The target is an archaeal DUF4178 domain-containing protein, or possibly one domain of it. Its binding site centers on a β-strand and the loops nearby, and the starting design is a 74-residue minibinder.

Target sequence: MIVEWLSFGALVIYAYLTYLIVKEKYNPLVSFYLNGLKEKSHIGFNMDNMSKVEVEVFGIVWVKVNNKLFEFKDGFYGNKKHWILQPKTKVFGHFYLSSLEDDKGIKIEDFLRKNKKNSISFSVEIKYRRILKNKFLRRILKNKGKKTSPQKYFHNFEDGDFWLDV

Starting binder: SEELERLAREFAEIAREIVAGHPDLVVEARIDDNDHVEIILKRDGREVFVFRFPAGFADHIREEFKERIREFLQ

Predicted complex (target, then binder):
């Protein structure tokens, strides 16, 4: 009776610890942030898969400038619906400012020029999730999407041009 | 698209010259429907470095491309 309970308890603890090890091994982690503008017509970004698993970057990407949201209308994923990042991959990307529009179709460029003398805050958010090729792992591991933490940038347009802090 | 192919070849050659001392890295280039060129470095068949840019910025971004690859190799 007591030996059976201790054996069962040890088995439960072992199973739980094994689960924690597996969960950590497959933990997705992506860093995403905007670089400073090199030219007035585009924005650079870094996207690093810092994890040991393959990751899918998916969904709508928003850039928030002060209290206004701008969406990539075309071109963030190219001709795809998502990006696939291999483990430990570093990505440097660049895109046209004209790819970002608010919900009324106003381009981010026009918004920035209209507010060129104001202080601005900049943040960006992407969604990502791990790709599990093993069918058994897909059943036992939850595969909720994650979001990157918003990045905040402040810039003052003293000379009439737009610059993102690096 | 002939310009995109030319840029892809140019930037791939630049990458190959820089990574010449690293035989474990393979350079690939891809063209995107949205006027973009992608230069990819692979190690053991896995993408480890990607540089993506619009064609219109090639002249402005060539030196950044070299710098990013050199930083990656350190």
């Amino acid at each position: 009776m007591i030996v059976e309970w201790l054996s069962f308890g040890a088995l439960v603890i072992y199973a739980y610890l094994t689960y924690l090890i597996v969960k950590e091994k497959y933990n997705p982690l992506v860093s995403f942030y905007l670089n400073g503008l090199k030219e007035k017509s585009h924005i650079g970004f870094n996207m690093d898969n810092m994890s040991k698993v393959e990751v899918e970057v998916f969904g709508i990407v928003w850039v928030k400038v002060n209290n206004k949201l701008f969406e990539f209308k075309d071109g963030f994923y190219g001709n795809k619906k998502h990006w696939i990042l291999q483990p430990k991959t570093k990505v440097f990307g660049h895109f046209y400012l004209s790819s970002l529009e608010d919900d009324k179709g106003i381009k981010i460029e026009d918004f920035l020029r209209k507010n060129k003398k104001n202080s601005i805050s900049f943040s960006v958010e992407i969604k990502y999730r791990r790709i599990l090729k093993n069918k058994f792992l897909r059943r036992i591991l939850k595969n909720k999407g994650k979001k990157t933490s918003p990045q905040k940038y402040f810039h003052n347009f003293e000379d009439g041009d737009f610059w993102l802090d690096v | 698209s002939e310009e995109l192919e030319r840029l892809a070849r140019e930037f791939a050659e630049i990458a190959r010259e820089i990574v010449a001392g690293h035989p474990d890295l393979v350079v690939e280039a891809r063209i995107d429907d949205n006027d973009h060129v992608e230069i990819i470095l692979k190690r053991d068949g896995r993408e480890v470095f990607v540089f993506r840019f619009p064609a219109g910025f090639a002249d402005h971004i060539r030196e950044e491309f070299k710098e990013r690859i050199r930083e990656f190799l350190q």

The binder's third strand pairs with the target strand running from K88 to Y96, while its second helix lies over target F92, H94 and Y96. Each candidate mutates the parent sequence, meaning the best design so far. All structures and binding effects here are computed, and none has been tested experimentally.

## Candidate 1: E47P, V48P, F51Y

All three mutations fall in the binder's third strand. E47 touches target Q86 and T89, V48 pairs backbones with target K90, and F51 rests against target F92 and H94. Is this variant a weaker or stronger partner for the target?

Prediction: Much weaker, it appears. No reliable binding pose emerges. Proline lacks a backbone NH and fits β-strands poorly, so the pairing may suffer, though tyrosine could also contribute.

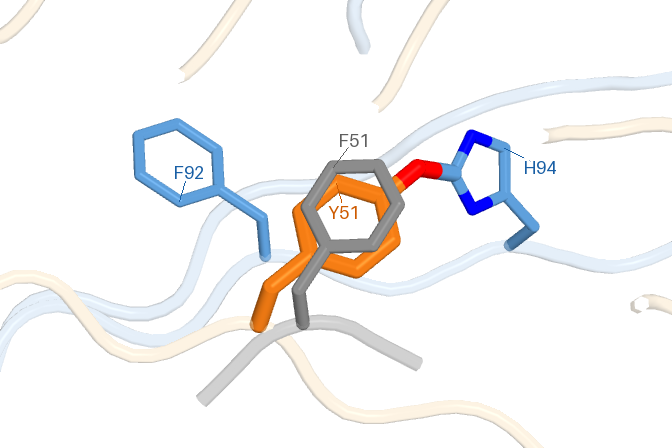
F51Y beside target F92 and H94, with the old side chain in gray, the new one in orange and target residues in blue. The close-ups each come from a single predicted structure, whose polar contacts are dashed; only those that persist from model to model count as bonds in the text.

## Candidate 2: F49L, F51W

Both binder phenylalanines lean on target F92, and F51 also reaches target H94. Does this variant outperform the parent sequence at binding?

Prediction: No, it underperforms badly, with no convincing placement on the target. Both replacements are hydrophobic, which suggests that shape matters here as well as greasiness.

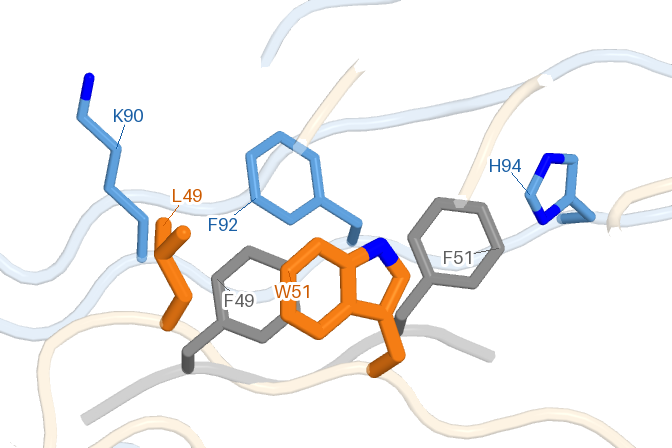
F49L and F51W near target K90, F92 and H94.

## Candidate 3: E38G, R68Q

E38, in the binder's second strand, only grazes target W83. R68, in its second helix, lies against target F92. Does this variant show enhanced affinity over the parent?

Prediction: No, greatly diminished. The complex is too uncertain to interpret. Glycine may loosen the binder's sheet, or glutamine may cover the target ring less well than arginine.

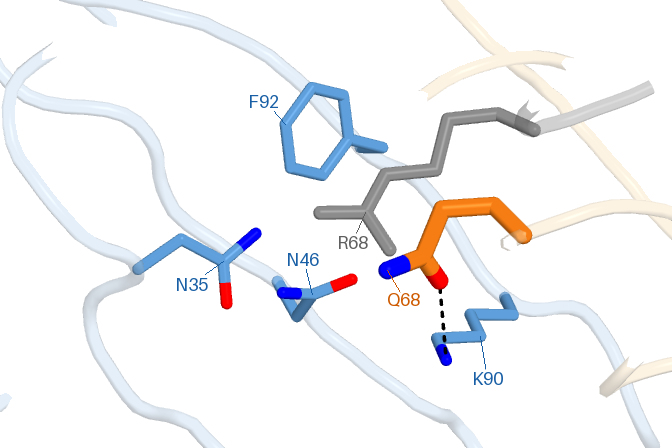
R68Q with target N35, N46, K90 and F92.

## Candidate 4: E47D, H60A

Binder E47 contacts target Q86 and makes a backbone hydrogen bond with target T89. H60, in the second helix, touches target E39. How do these mutations alter the way the binder recognizes the target?

Prediction: Recognition improves. D47 keeps the same contacts with a shorter acid, and A60 just brushes target E39 and H42. The contacts do not explain the gain. Both mutations enter the parent sequence.

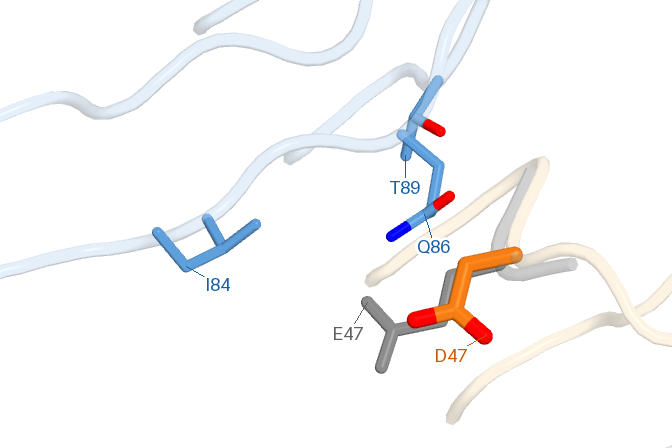
E47D beside target I84, Q86 and T89.

## Candidate 5: F51T, R68V

Binder F51 and R68 both meet target F92, with F51 also against target H94. Is this variant a weaker or stronger partner?

Prediction: Far weaker, it appears. Both smaller residues still touch target F92, but T51 misses H94. Binder R52 loses its backbone hydrogen bonds with that histidine, and binder V50 leaves target V91. New contacts with target G78, K90 and E39 do not compensate, perhaps because one end of the strand pairing has opened.

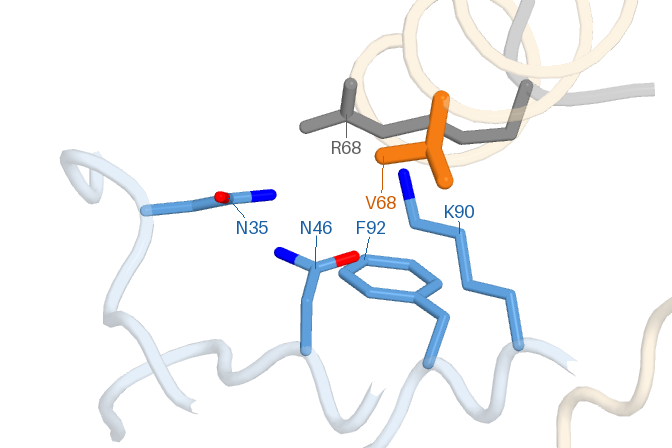
R68V with target N35, N46, K90 and F92.

## Candidate 6: F51L, F53Y

These third-strand phenylalanines both contact target H94, and binder F51 also meets target F92. Does this variant outperform the parent?

Prediction: No, it falls far behind and finds no dependable pose. Leucine gives up a flat ring and tyrosine adds a hydroxyl, and either could disturb the fit around the target histidine.

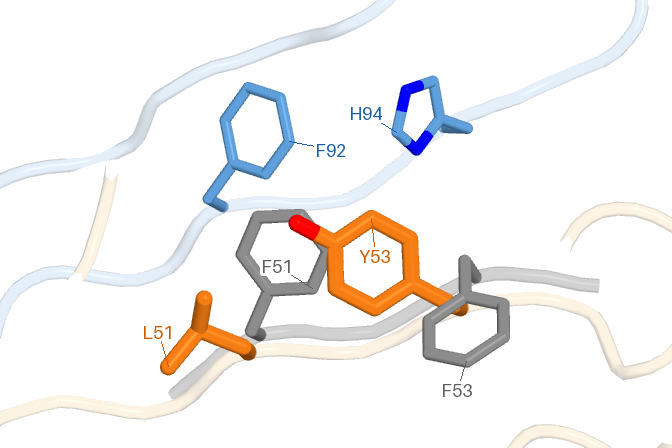
F51L and F53Y near target F92 and H94.

## Candidate 7: D33Q, D47M

Binder D33 sits in a loop, in slight contact with target N79. Binder D47 meets target Q86 and T89. Does this variant show enhanced affinity?

Prediction: No, sharply diminished, with no trustworthy pose. Methionine may suit these polar neighbors less well than an acid does, but the loop mutation could equally be responsible.

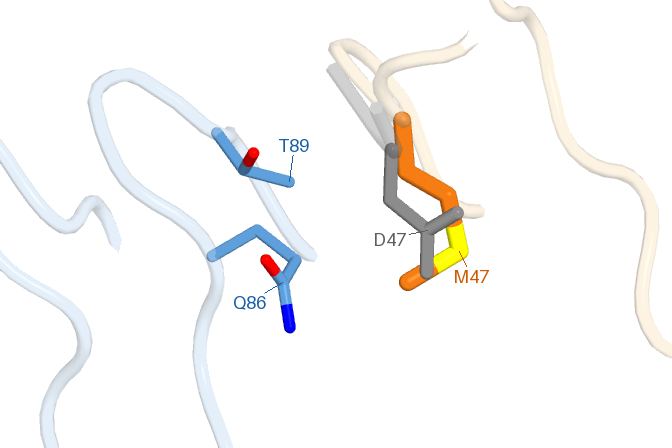
D47M beside target Q86 and T89.

## Candidate 8: V50E, R52A, F57D

Binder V50 and R52 pair with the target backbone. V50's side chain meets target V91, while R52's lies on target Y77 and W83, close to the like-charged K80. Binder F57, in the second helix, contacts target H42, H94, F95 and Y96. How do these mutations alter recognition?

Prediction: Recognition worsens greatly, and the binder has no credible docking position. Putting acids into two largely nonpolar contacts is a plausible cause, since burying charge is costly.

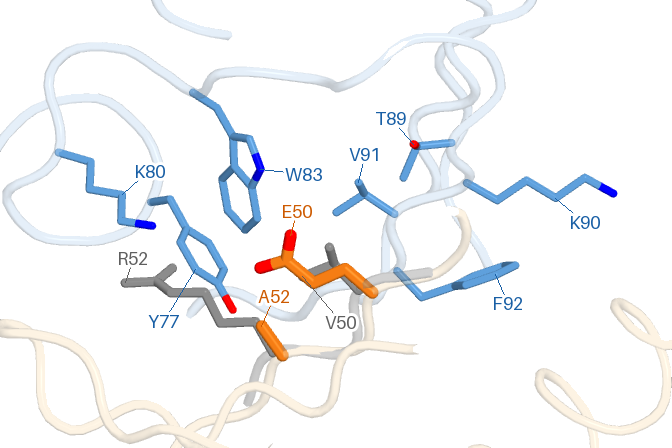
V50E and R52A among target Y77, K80, W83 and V91.

## Candidate 9: D33Y, F51S

Binder D33 skims target N79, while binder F51 lies against target F92 and H94. Is this variant a weaker or stronger partner?

Prediction: Much weaker, it appears, and its pose is unresolved. Small, polar serine probably cannot replace the phenyl ring's packing, although the bulkier loop residue may matter too.

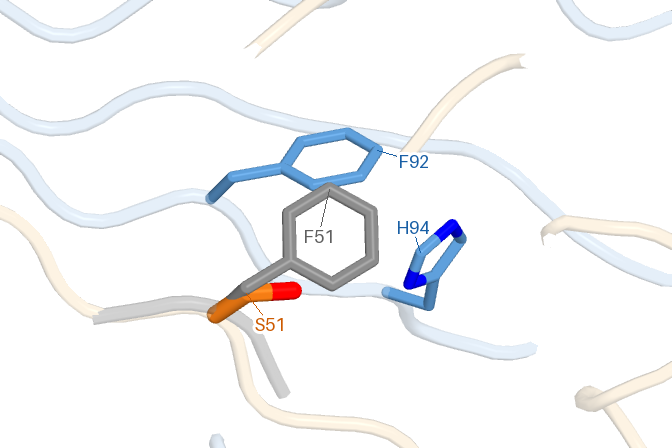
F51S beside target F92 and H94.

## Candidate 10: N34D, R52P

Binder loop residue N34 touches target N79. Binder R52 pairs backbones with target F92 and H94, and rests on target Y77 and W83. Does this variant outperform the parent?

Prediction: No, it underperforms by a wide margin, without a well-defined complex. Proline removes a backbone donor from the paired strand, a likely problem whatever the added loop charge does.

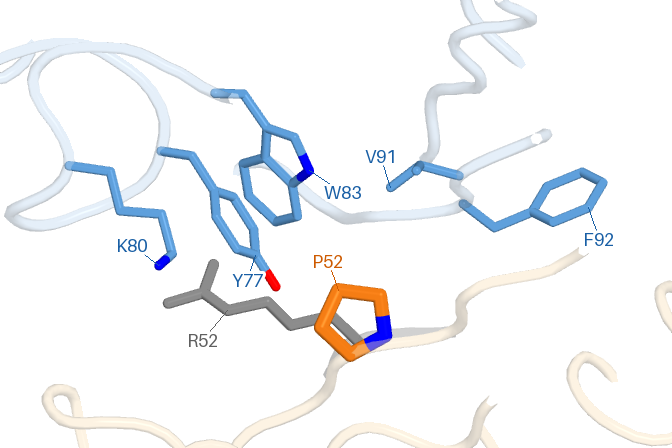
R52P with target Y77, K80, W83, V91 and F92.

## Candidate 11: I61A, E64Y

From the binder's second helix, I61 presses against target H94 and E64 hydrogen-bonds to it. Does this variant show enhanced affinity?

Prediction: No, strongly diminished. No reliable arrangement emerges. Shrinking the isoleucine and replacing the acid may strip the target histidine of both nonpolar and polar support.

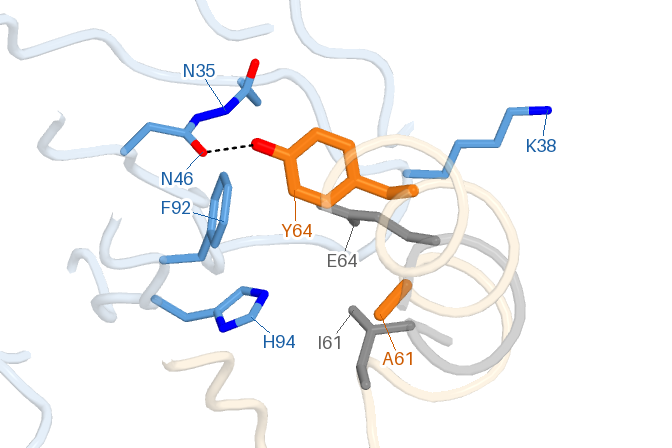
I61A and E64Y near target F92 and H94.

## Candidate 12: V50I, R52A

Binder V50 contacts target V91, and binder R52 lies over target Y77 and W83, near the positive K80. How does this pair of mutations alter recognition?

Prediction: Recognition improves. The backbone pairing holds, I50 reaches target T89 as well as V91, and A52 retains target Y77. Binder E38 gains a salt bridge with target K80, and binder N34 and H36 engage target Y77.

Fuller packing and relief of charge repulsion may both help. R52A also appears in candidate 8, so that setback probably involves the acids. Both mutations carry forward.

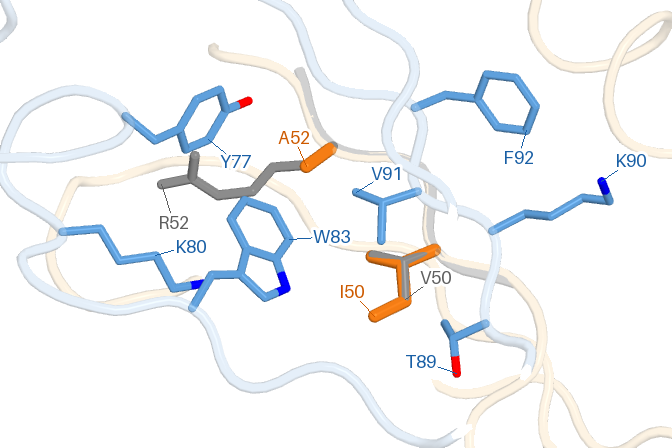
V50I and R52A among target Y77, K80, W83, T89 and V91.

## Candidate 13: N34S, F49D, I50Y

Binder N34 hydrogen-bonds to the backbone of target Y77 and touches target N79. Binder F49 rests on target F92, and binder I50 on target T89 and V91. Is this variant a weaker or stronger partner?

Prediction: Far weaker, it appears, with no believable pose. Aspartate is a poor substitute for ring packing, tyrosine may be too bulky, and serine may miss the loop contacts.

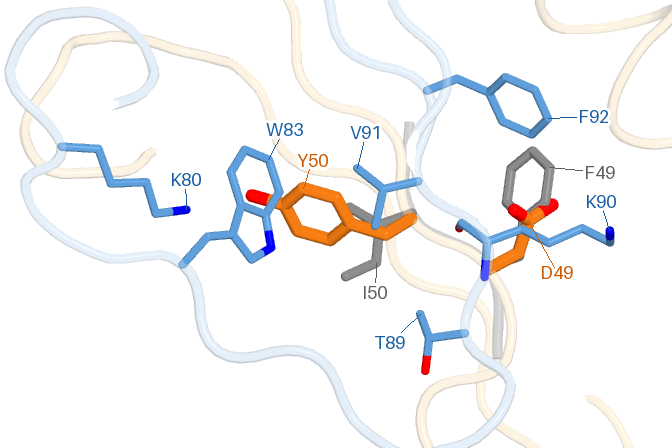
F49D and I50Y near target T89, V91 and F92, with the variant laid onto the parent's pose.

## Candidate 14: V48I, F57E, R68F

Binder V48 pairs with the backbone of target K90, and binder R68 lies on target F92. Binder F57 nestles among target L37, H42, H94, F95 and Y96. Does this variant outperform the parent?

Prediction: No, it underperforms severely and cannot be placed with confidence. As in candidate 8, an acid at position 57 faces a ring-lined surface, a plausible mismatch that neither candidate isolates.

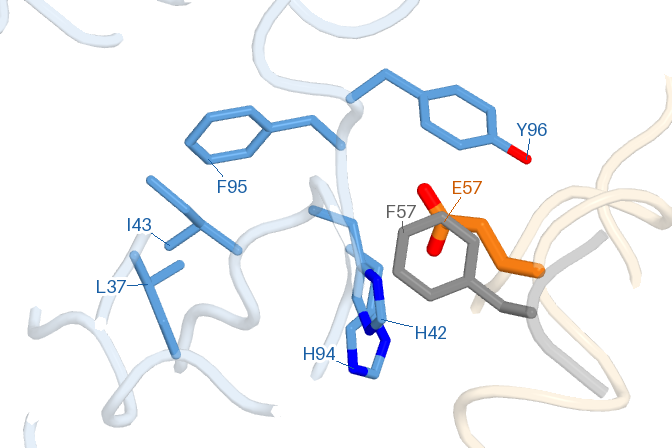
F57E among target L37, H42, H94, F95 and Y96.

## Candidate 15: A52K, F57L, E67Q

Binder A52 touches target Y77, and binder F57 occupies the patch around target H42, F95 and Y96. E67, in the second helix, has no lasting target contact. Does this variant show enhanced affinity?

Prediction: Yes, enhanced. K52 keeps the backbone pairing and trades target Y77 for W83. L57 retains all of phenylalanine's partners except target L37, and Q67 still makes no steady contact. Binder D33, H36 and R46 gain contacts with target N79, F95 and Q86, respectively, while the contacts with target Y77 and the K80 salt bridge disappear.

Leucine seems to supply the nonpolar surface the acids lacked, and lysine may reach the tryptophan without crowding target K80. Credit cannot be divided, and all three mutations are kept.

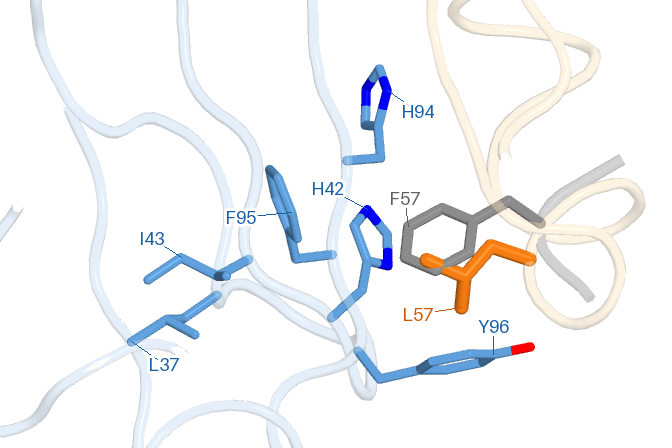
F57L among target L37, H42, H94, F95 and Y96.

## Candidate 16: H36F, G56M

H36, in the binder's second strand, contacts target F95. G56, in its second helix, makes a backbone hydrogen bond with target Y96. How do these mutations alter recognition?

Prediction: Recognition worsens markedly. F36 contacts target Y77 instead of F95, and M56 only skims target Y96, without the hydrogen bond. Binder K52 also picks up target Y77, while binder D33 loses target N79. The larger side chains may prevent a close approach at this end of the site.

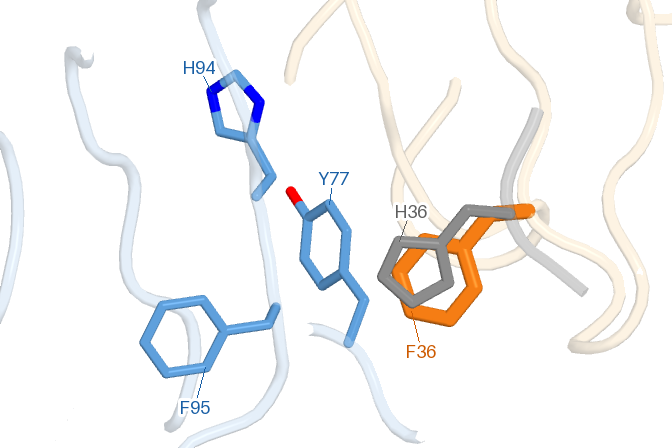
H36F with target Y77, H94 and F95.

## What this target wants

The best design is candidate 15, which is predicted to bind far better than the start and has a confidently modeled interface. Its net mutations are E47D, V50I, R52K, F57L, H60A and E67Q.

Final binder: SEELERLAREFAEIAREIVAGHPDLVVEARIDDNDHVEIILKRDGRDVFIFKFPAGLADAIREEFKQRIREFLQ

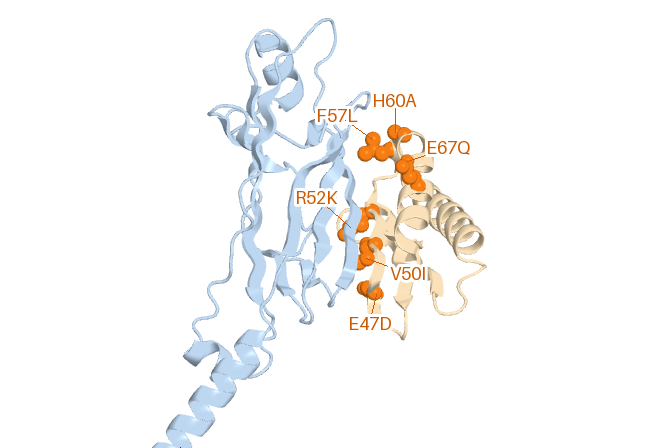
The final complex, with the target in pale blue, the binder in pale orange and side chains that differ from the start as orange spheres.

The predictions favor an intact strand pairing, with binder positions 48, 50 and 52 hydrogen-bonded to the backbone of target K90, F92 and H94. Along that binder strand, they favor aspartate at 47, phenylalanines at 49 and 51 against target F92, and isoleucine at 50 against target T89 and V91. Position 52 accepts alanine or lysine, with lysine reaching target W83.

In the binder's helix, the favored arrangement has G56 beside target Y96, a hydrophobic residue such as leucine at 57, I61 and E64 around target H94, and R68 over target F92.

Because mutations always come in groups, individual preferences remain inferences. With that caveat, the predictions argue against prolines in the pairing strand, acids at binder positions 49, 50 and 57, extra bulk at 36 and 56 together, and replacing binder F51 or R68.